Student: How does a binder grip a helical surface where nonpolar side chains sit among acidic ones?

Tutor: It has to cover the greasy atoms without leaving carboxylates cut off from both water and polar partners. That is the problem at this site on a putative uridine kinase from Nyssomyia neivai. All structures and effects on binding here are computed, not measured, and each verdict reflects how a prediction rates the interface.

Student: The target sequence is: MHQDWLVIGISGATCSGKTTLATGLRDRLASDPARRTIGCVEVINQDDYFLPEEHPQHQHIDHLGHINWDILTALDMERMCIDVDTILNQPTQACANVLIIEGFLVFNHPYLVEICNPKFHVHVPYEIASARRRTRTYSPPDYTGYFETCVWPMYEKHFQEIKDRTDIRLLNGALASEKCLDYVCDILKQYL

The starting minibinder, 64 residues long, is: MLSEIEKFYERFKESRGALLIYYFLKENKDGKYDEEKIERFAKPLKGNPEAKEAFLEIAKRIFQ

Predicted structure:
């Protein structure tokens, strides 16, 4: 872990509110004059690292004939990790700096899971995630059944990989996003 | 008792990029030699020529 960086990991199901939590946290940390001096507050969003649709690395869903977007191999994780390393090695001021790493598979990656402390995971029940997904616009659009046959089963598989870690704080993504943010900020008092 | 990868990290753990390279080597140790991938991961070590050379030598030995 590099000195002068607090590395906060935020993971969670699709449509769980994890991105809203991450941007809200960045905004609160940037505007808090009552704490010790915070230098940079940076956010890296794993969603910015999806490989292009035509990339030969993609795995396909045998029964549906479409790309599986919900696995680590759908992402340029090497570029993401190099970008993280670059931020952590920037010349630093004498103040604390904060990096927020947000994504649906952050803690499933061995480098990312080691460098994040603290760690938060936003979970929601299937029905809530499904309902929220129907109100969002994607490019390319979801084909019929993609959420039920790929997105959620892959989420469950990946959640099983991390659920027993004692260093991940579980958050209820069914609550208003402000409540999750207040809880995270309370926890961060011991880090800042 | 440390492997080549562990010895690399112990020697260079204070260098920029060393933790990242450590995990790259561990995750890919059974893979084939991929020059493009190795060059991408050599970039974090550009500020430490000694570490960069050590990484490249290890990659040549462990990737076939």
């Amino acid at each position: 872990m590099h000195q002068d960086w607090l590395v906060i990991g935020i993971s969670g199901a699709t449509c769980s509110g994890k991105t809203t939590l991450a941007t809200g946290l960045r905004d609160r940390l940037a505007s808090d004059p009552a704490r010790r001096t915070i230098g940079c507050v940076e956010v890296i969003n794993q969603d910015d690292y999806f490989l292009p649709e035509e990339h030969p690395q993609h795995q396909h869903i045998d029964h549906l004939g479409h790309i599986n977007w919900d696995i680590l191999t759908a992402l340029d994780m090497e570029r993401m990790c190099i970008d993280v390393d670059t931020i952590l090695n920037q010349p630093t001021q004498a103040c604390a700096n904060v990096l927020i790493i947000e994504g649906f598979l952050v803690f499933n990656h061995p480098y990312l899971v080691e460098i994040c402390n603290p760690k938060f995971h936003v979970h929601v029940p299937y029905e809530i995630a499904s309902a929220r997904r129907r109100t969002r616009t994607y490019s390319p659009p979801d084909y019929t059944g993609y959420f039920e046959t790929c997105v959620w089963p892959m989420y469950e598989k990946h959640f099983q990989e991390i659920k027993d870690r004692t260093d991940i704080r579980l958050l209820n993504g069914a609550l208003a996003s402000e409540k999750c943010l207040d809880y995270v900020c309370d926890i961060l008092k011991q880090y800042l | 008792m440390l492997s080549e990868i562990e010895k690399f990290y112990e020697r260079f753990k204070e260098s920029r990029g060393a933790l990242l390279i450590y995990y790259f080597l561990k995750e890919n140790k059974d893979g084939k030699y991929d020059e493009e991938k190795i060059e991408r991961f050599a970039k974090p070590l550009k500020g430490n020529p000694e570490a960069k050379e050590a990484f490249l030598e290890i990659a040549k030995r462990i990737f076939q």

How do they meet?

Tutor: Mostly through the binder's second and third helices. Each trial makes an edit to the template, meaning the best design so far, and is compared with it.

Student: What happens with K7A, in the first helix?

Tutor: It is predicted to be neutral. Neither lysine nor alanine keeps a contact with the target, and the template stays as it is.

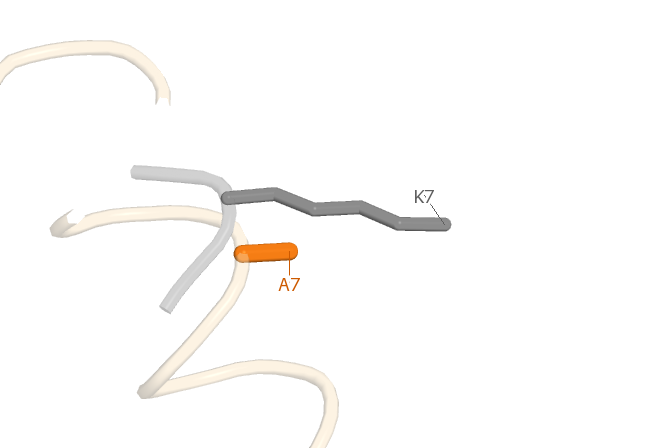
K7A, with the old side chain gray and the new one orange; target residues, blue in close-ups, are too distant to appear here. In every panel, a dashed line is a polar contact in that particular model; some don't hold up in repeat predictions, and the text doesn't count them.

Student: And R16M, in a loop?

Tutor: Computed binding goes down. Binder Arg16 rests against target Asn89, whereas the methionine variant cannot be placed reliably. Losing a polar, charged tip may be the cause.

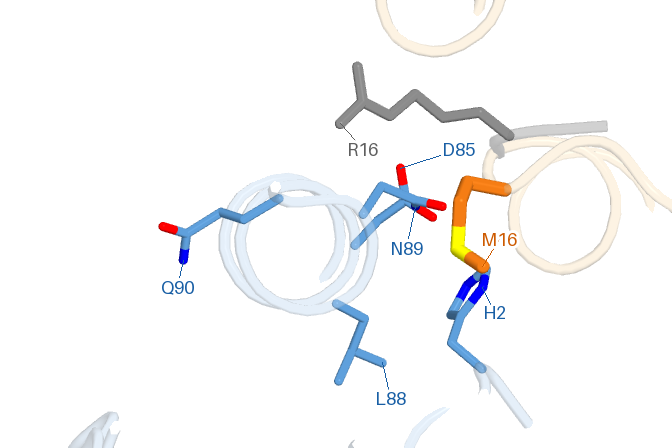
R16M laid onto the template's pose, with target His2, Asp85, Leu88, Asn89 and Gln90.

Student: What about L20Y, in the second helix?

Tutor: It ranks worse. Binder Leu20 nestles among target Cys81, Ile82, Asp85 and Tyr111. With tyrosine the docking becomes uncertain, perhaps because a long, rigid ring is too big for that space.

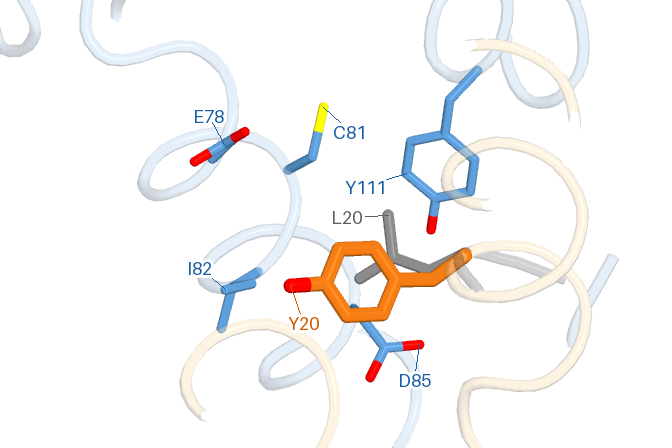
L20Y laid onto the template's pose, with target Glu78, Cys81, Ile82, Asp85 and Tyr111.

Student: How does L19M fare, next door?

Tutor: It comes out behind in the prediction. Binder Leu19 lies against target Tyr111, and methionine yields no dependable arrangement. Both are nonpolar, so leucine's compact, branched shape may matter.

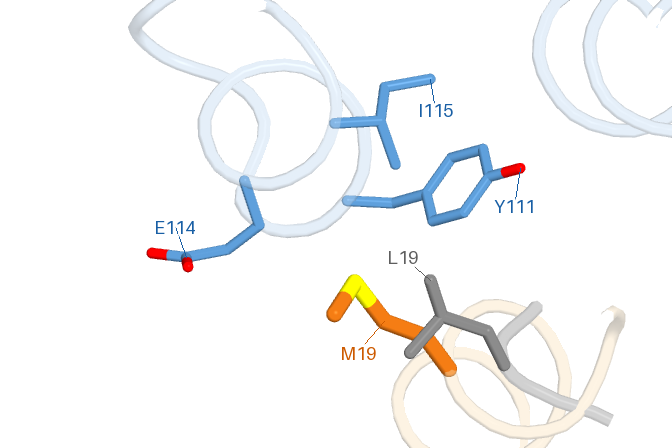
L19M, with target Tyr111, Glu114 and Ile115.

Student: What does K37R do, in the third helix?

Tutor: Computed binding goes up, and Arg37 joins the template. The lysine leans on target Glu78 and forms a salt bridge with it; arginine keeps only the bridge. Its flat guanidinium group may pair better with the carboxylate.

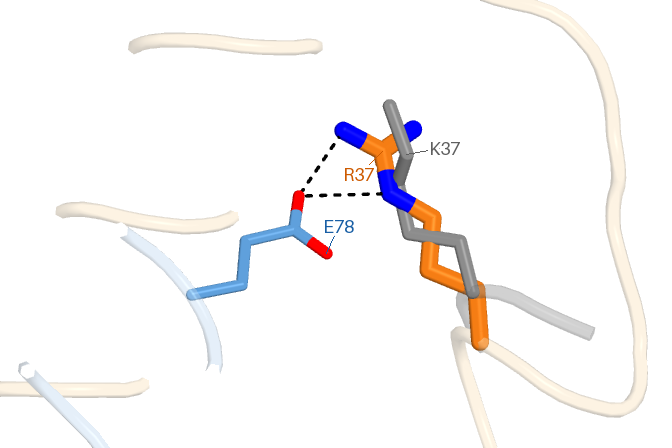
K37R, with target Glu78.

Student: And R16K, back in the loop?

Tutor: This edit is predicted to be beneficial and is carried forward. Like arginine, lysine touches target Asn89, but it also donates a hydrogen bond to that residue's backbone. The shorter side chain plausibly puts its charged tip at a more suitable distance.

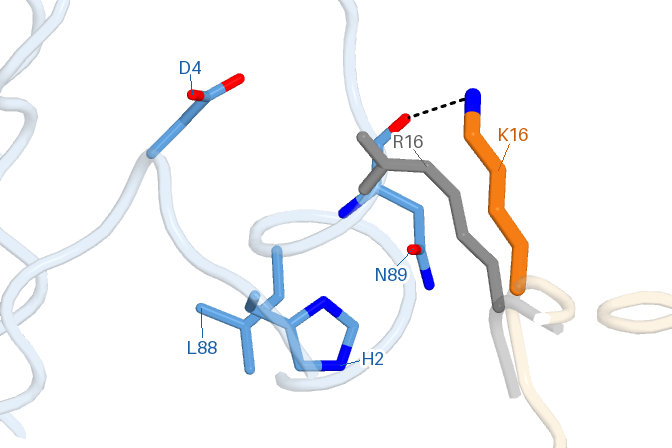
R16K, with target His2, Asp4, Leu88 and Asn89.

Student: What about F63I, in the binder's tail?

Tutor: It ranks worse. Neither residue has a lasting contact with the target, and although binder Arg37 now leans on target Glu78, the contacts don't explain the loss.

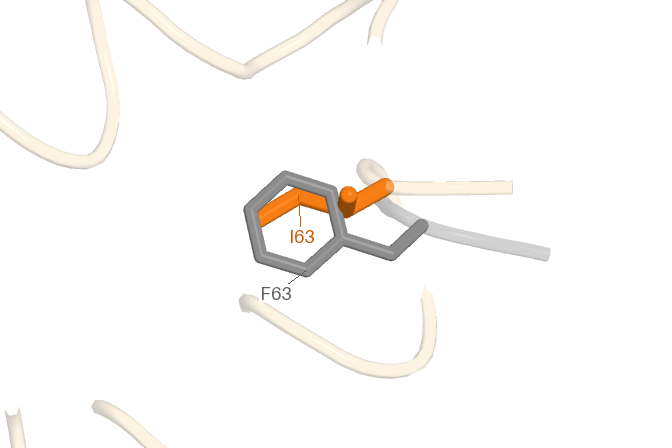
F63I, with no target residue near enough to draw.

Student: Does K29A change anything?

Tutor: Computed binding holds about level. This loop position makes no consistent contact with either side chain, and the template keeps Lys29.

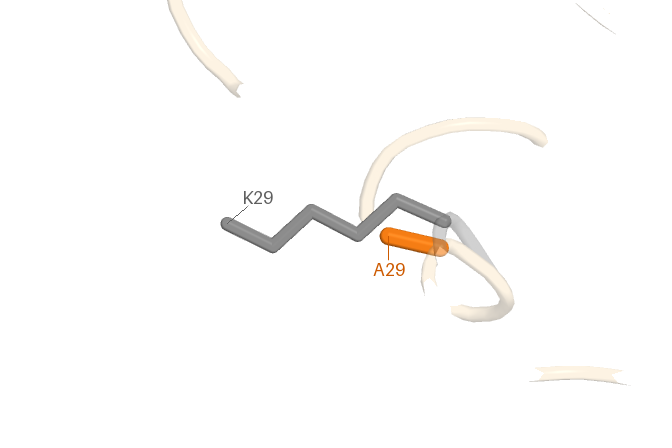
K29A, with no target residue in drawing range.

Student: How does L19Y do?

Tutor: It is predicted to be strongly deleterious. Tyrosine retains leucine's contact with target Tyr111 and also reaches Ile115, so touching more is not necessarily better. Together with the methionine result, this suggests a spot that fits leucine's shape better than longer side chains.

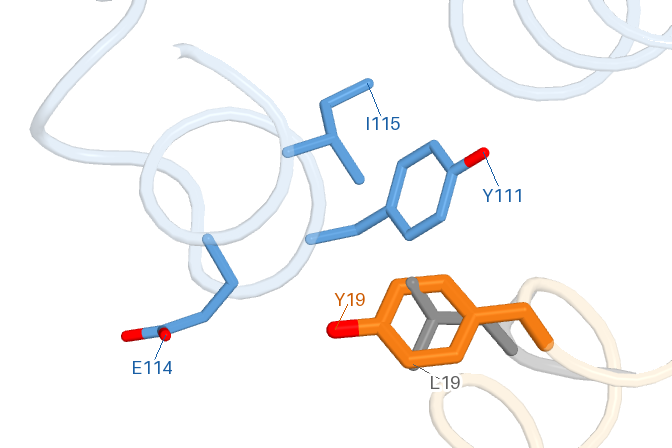
L19Y, with target Tyr111, Glu114 and Ile115.

Student: And Y23W, a turn along that helix?

Tutor: Computed binding drops. Binder Tyr23 lies across target Pro110, Tyr111 and Glu114. Tryptophan stays on Pro110 and Tyr111 and hydrogen-bonds to Glu114, which binder Leu19 now touches too. However, binder Arg40 loses the salt bridge it makes with target Glu78 in the template. The larger ring may shift the binder at the third helix's expense.

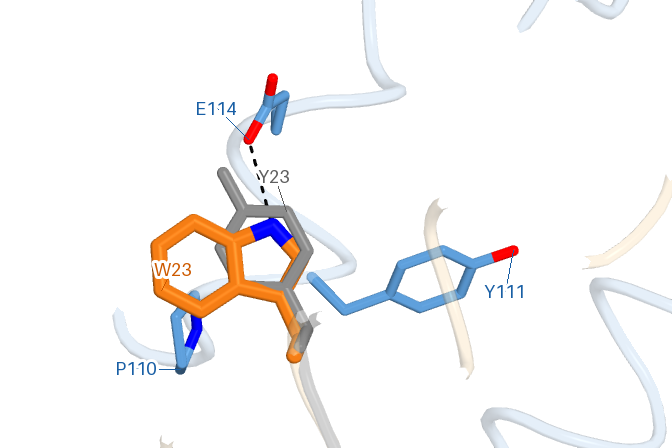
Y23W, with target Pro110, Tyr111 and Glu114.

Student: What comes of F41R, in the third helix?

Tutor: It falls far behind in the prediction. Binder Phe41 covers target Glu78 and Ile82, while the arginine variant has no trustworthy placement. Despite the nearby acid, this position seems to need a nonpolar face for the isoleucine and the glutamate's carbon stem.

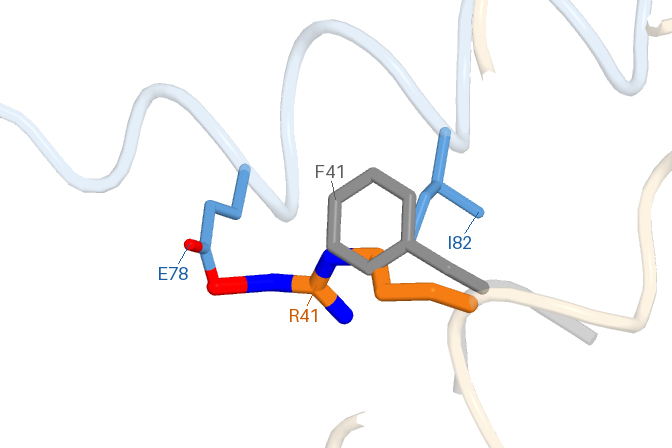
F41R, with target Glu78 and Ile82.

Student: What if R37K puts the lysine back?

Tutor: That ranks far worse. Lysine still forms the salt bridge with target Glu78 and rests against it again, so the contacts hardly account for so large a drop. Still, the preference for arginine holds with either Arg16 or Lys16 in the binder.

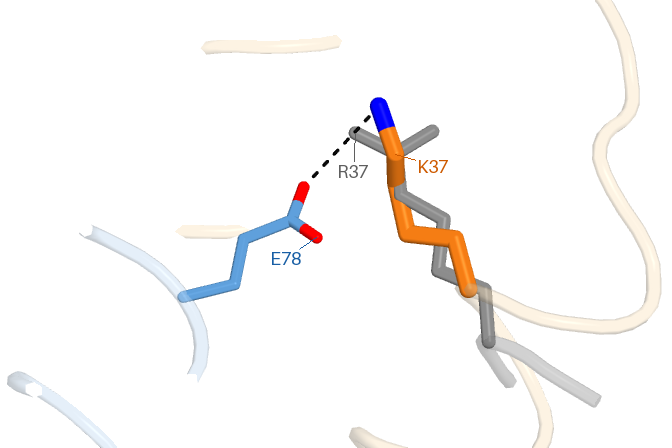
R37K, with target Glu78.

Student: And F41W?

Tutor: It is predicted to be deleterious. Tryptophan preserves phenylalanine's contacts with target Glu78 and Ile82 and adds a hydrogen bond to Glu78. It costs less than arginine, which suggests that an aromatic ring suits the spot and the smaller one fits better.

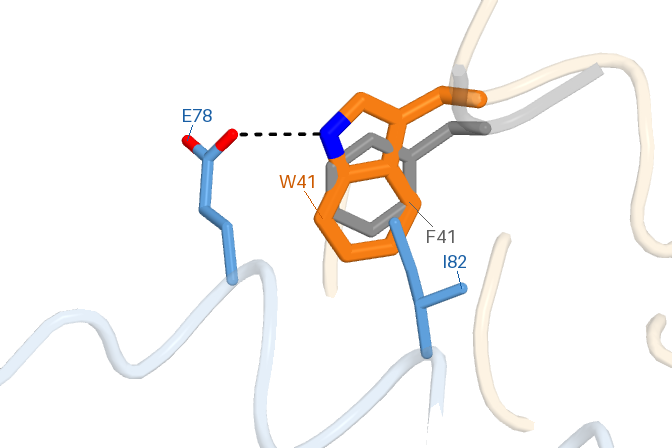
F41W, with target Glu78 and Ile82.

Student: How about E27Y, in the second helix?

Tutor: The prediction is roughly a tie, so binder Glu27 stays. Glutamate and tyrosine both sit against target Pro110, a contact that appears tolerant of quite different chemistry.

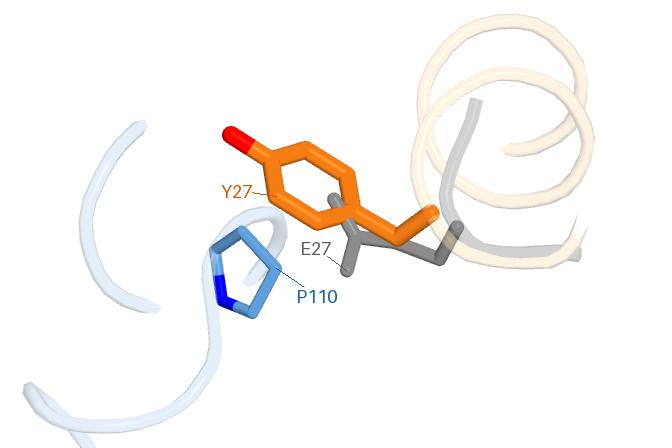
E27Y, with target Pro110.

Student: What does Y23D do?

Tutor: Computed binding falls sharply. The ring that spans target Pro110, Tyr111 and Glu114 is gone, and the binder's position becomes unclear. Aspartate probably covers too little and brings a negative charge close to Glu114.

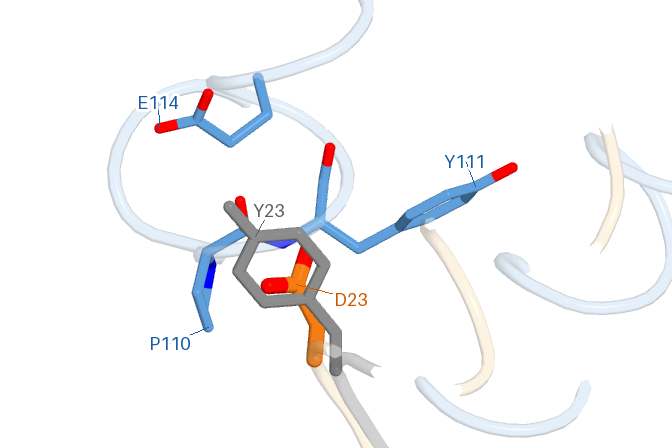
Y23D, with target Pro110, Tyr111 and Glu114.

Student: And P44V, in the third helix?

Tutor: It comes out ahead in the prediction, and Val44 enters the template. Proline only grazes target Asp85; valine brushes both Ile82 and Asp85. Such light contact explains little, though replacing proline also restores a backbone NH, which might steady the helix.

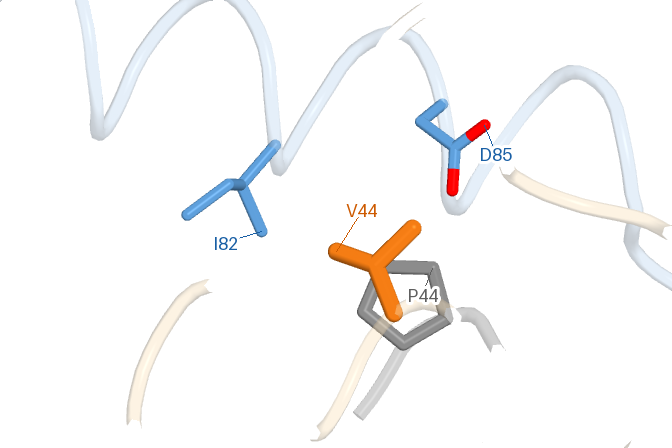
P44V, with target Ile82 and Asp85.

Student: What about E14Q, in a loop?

Tutor: It ranks about the same, so the template is unchanged. Binder Glu14 has a faint contact with target Met1 that glutamine does not maintain, apparently at no cost.

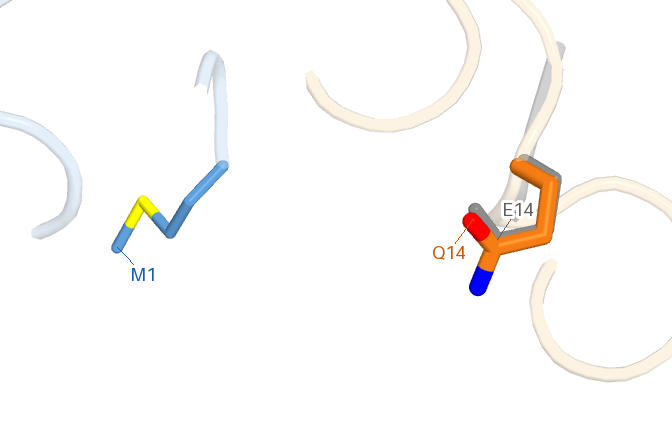
E14Q, with target Met1.

Student: Which design is best overall?

Tutor: The one carrying K37R, R16K and P44V. It ranks far better than the start, and its interface is predicted with confidence. Its sequence is: MLSEIEKFYERFKESKGALLIYYFLKENKDGKYDEERIERFAKVLKGNPEAKEAFLEIAKRIFQ

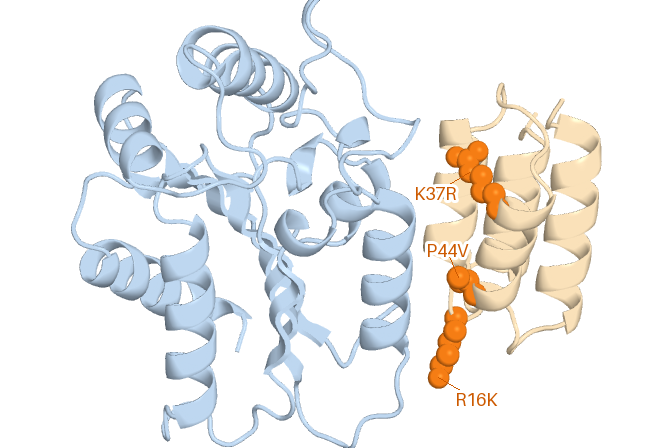
The final complex, with the target pale blue, the binder pale orange and the side chains that differ from the start as orange spheres.

Student: So what does this target want from a binder?

Tutor: The predictions favor a closely fitted, largely nonpolar center. Binder Leu20 sits among target Cys81, Ile82, Asp85 and Tyr111, and binder Leu19 meets target Tyr111 and Glu114. Single aromatic rings suit positions 23 and 41: tyrosine covers target Pro110 and Tyr111 and, in the final design, hydrogen-bonds to Glu114, while phenylalanine covers target Glu78 and Ile82.

Around that center, they favor particular positive side chains: arginine at 37, which joins binder Arg40 in pairing with target Glu78, and lysine at 16 for the backbone of target Asn89. Valine is preferred to proline at 44, while binder positions 7, 14, 27 and 29 tolerate the edits tried.

They disfavor longer or bulkier side chains in the center, charges in place of its rings, and isoleucine in place of binder Phe63. An extra contact or hydrogen bond does not by itself mean better predicted binding.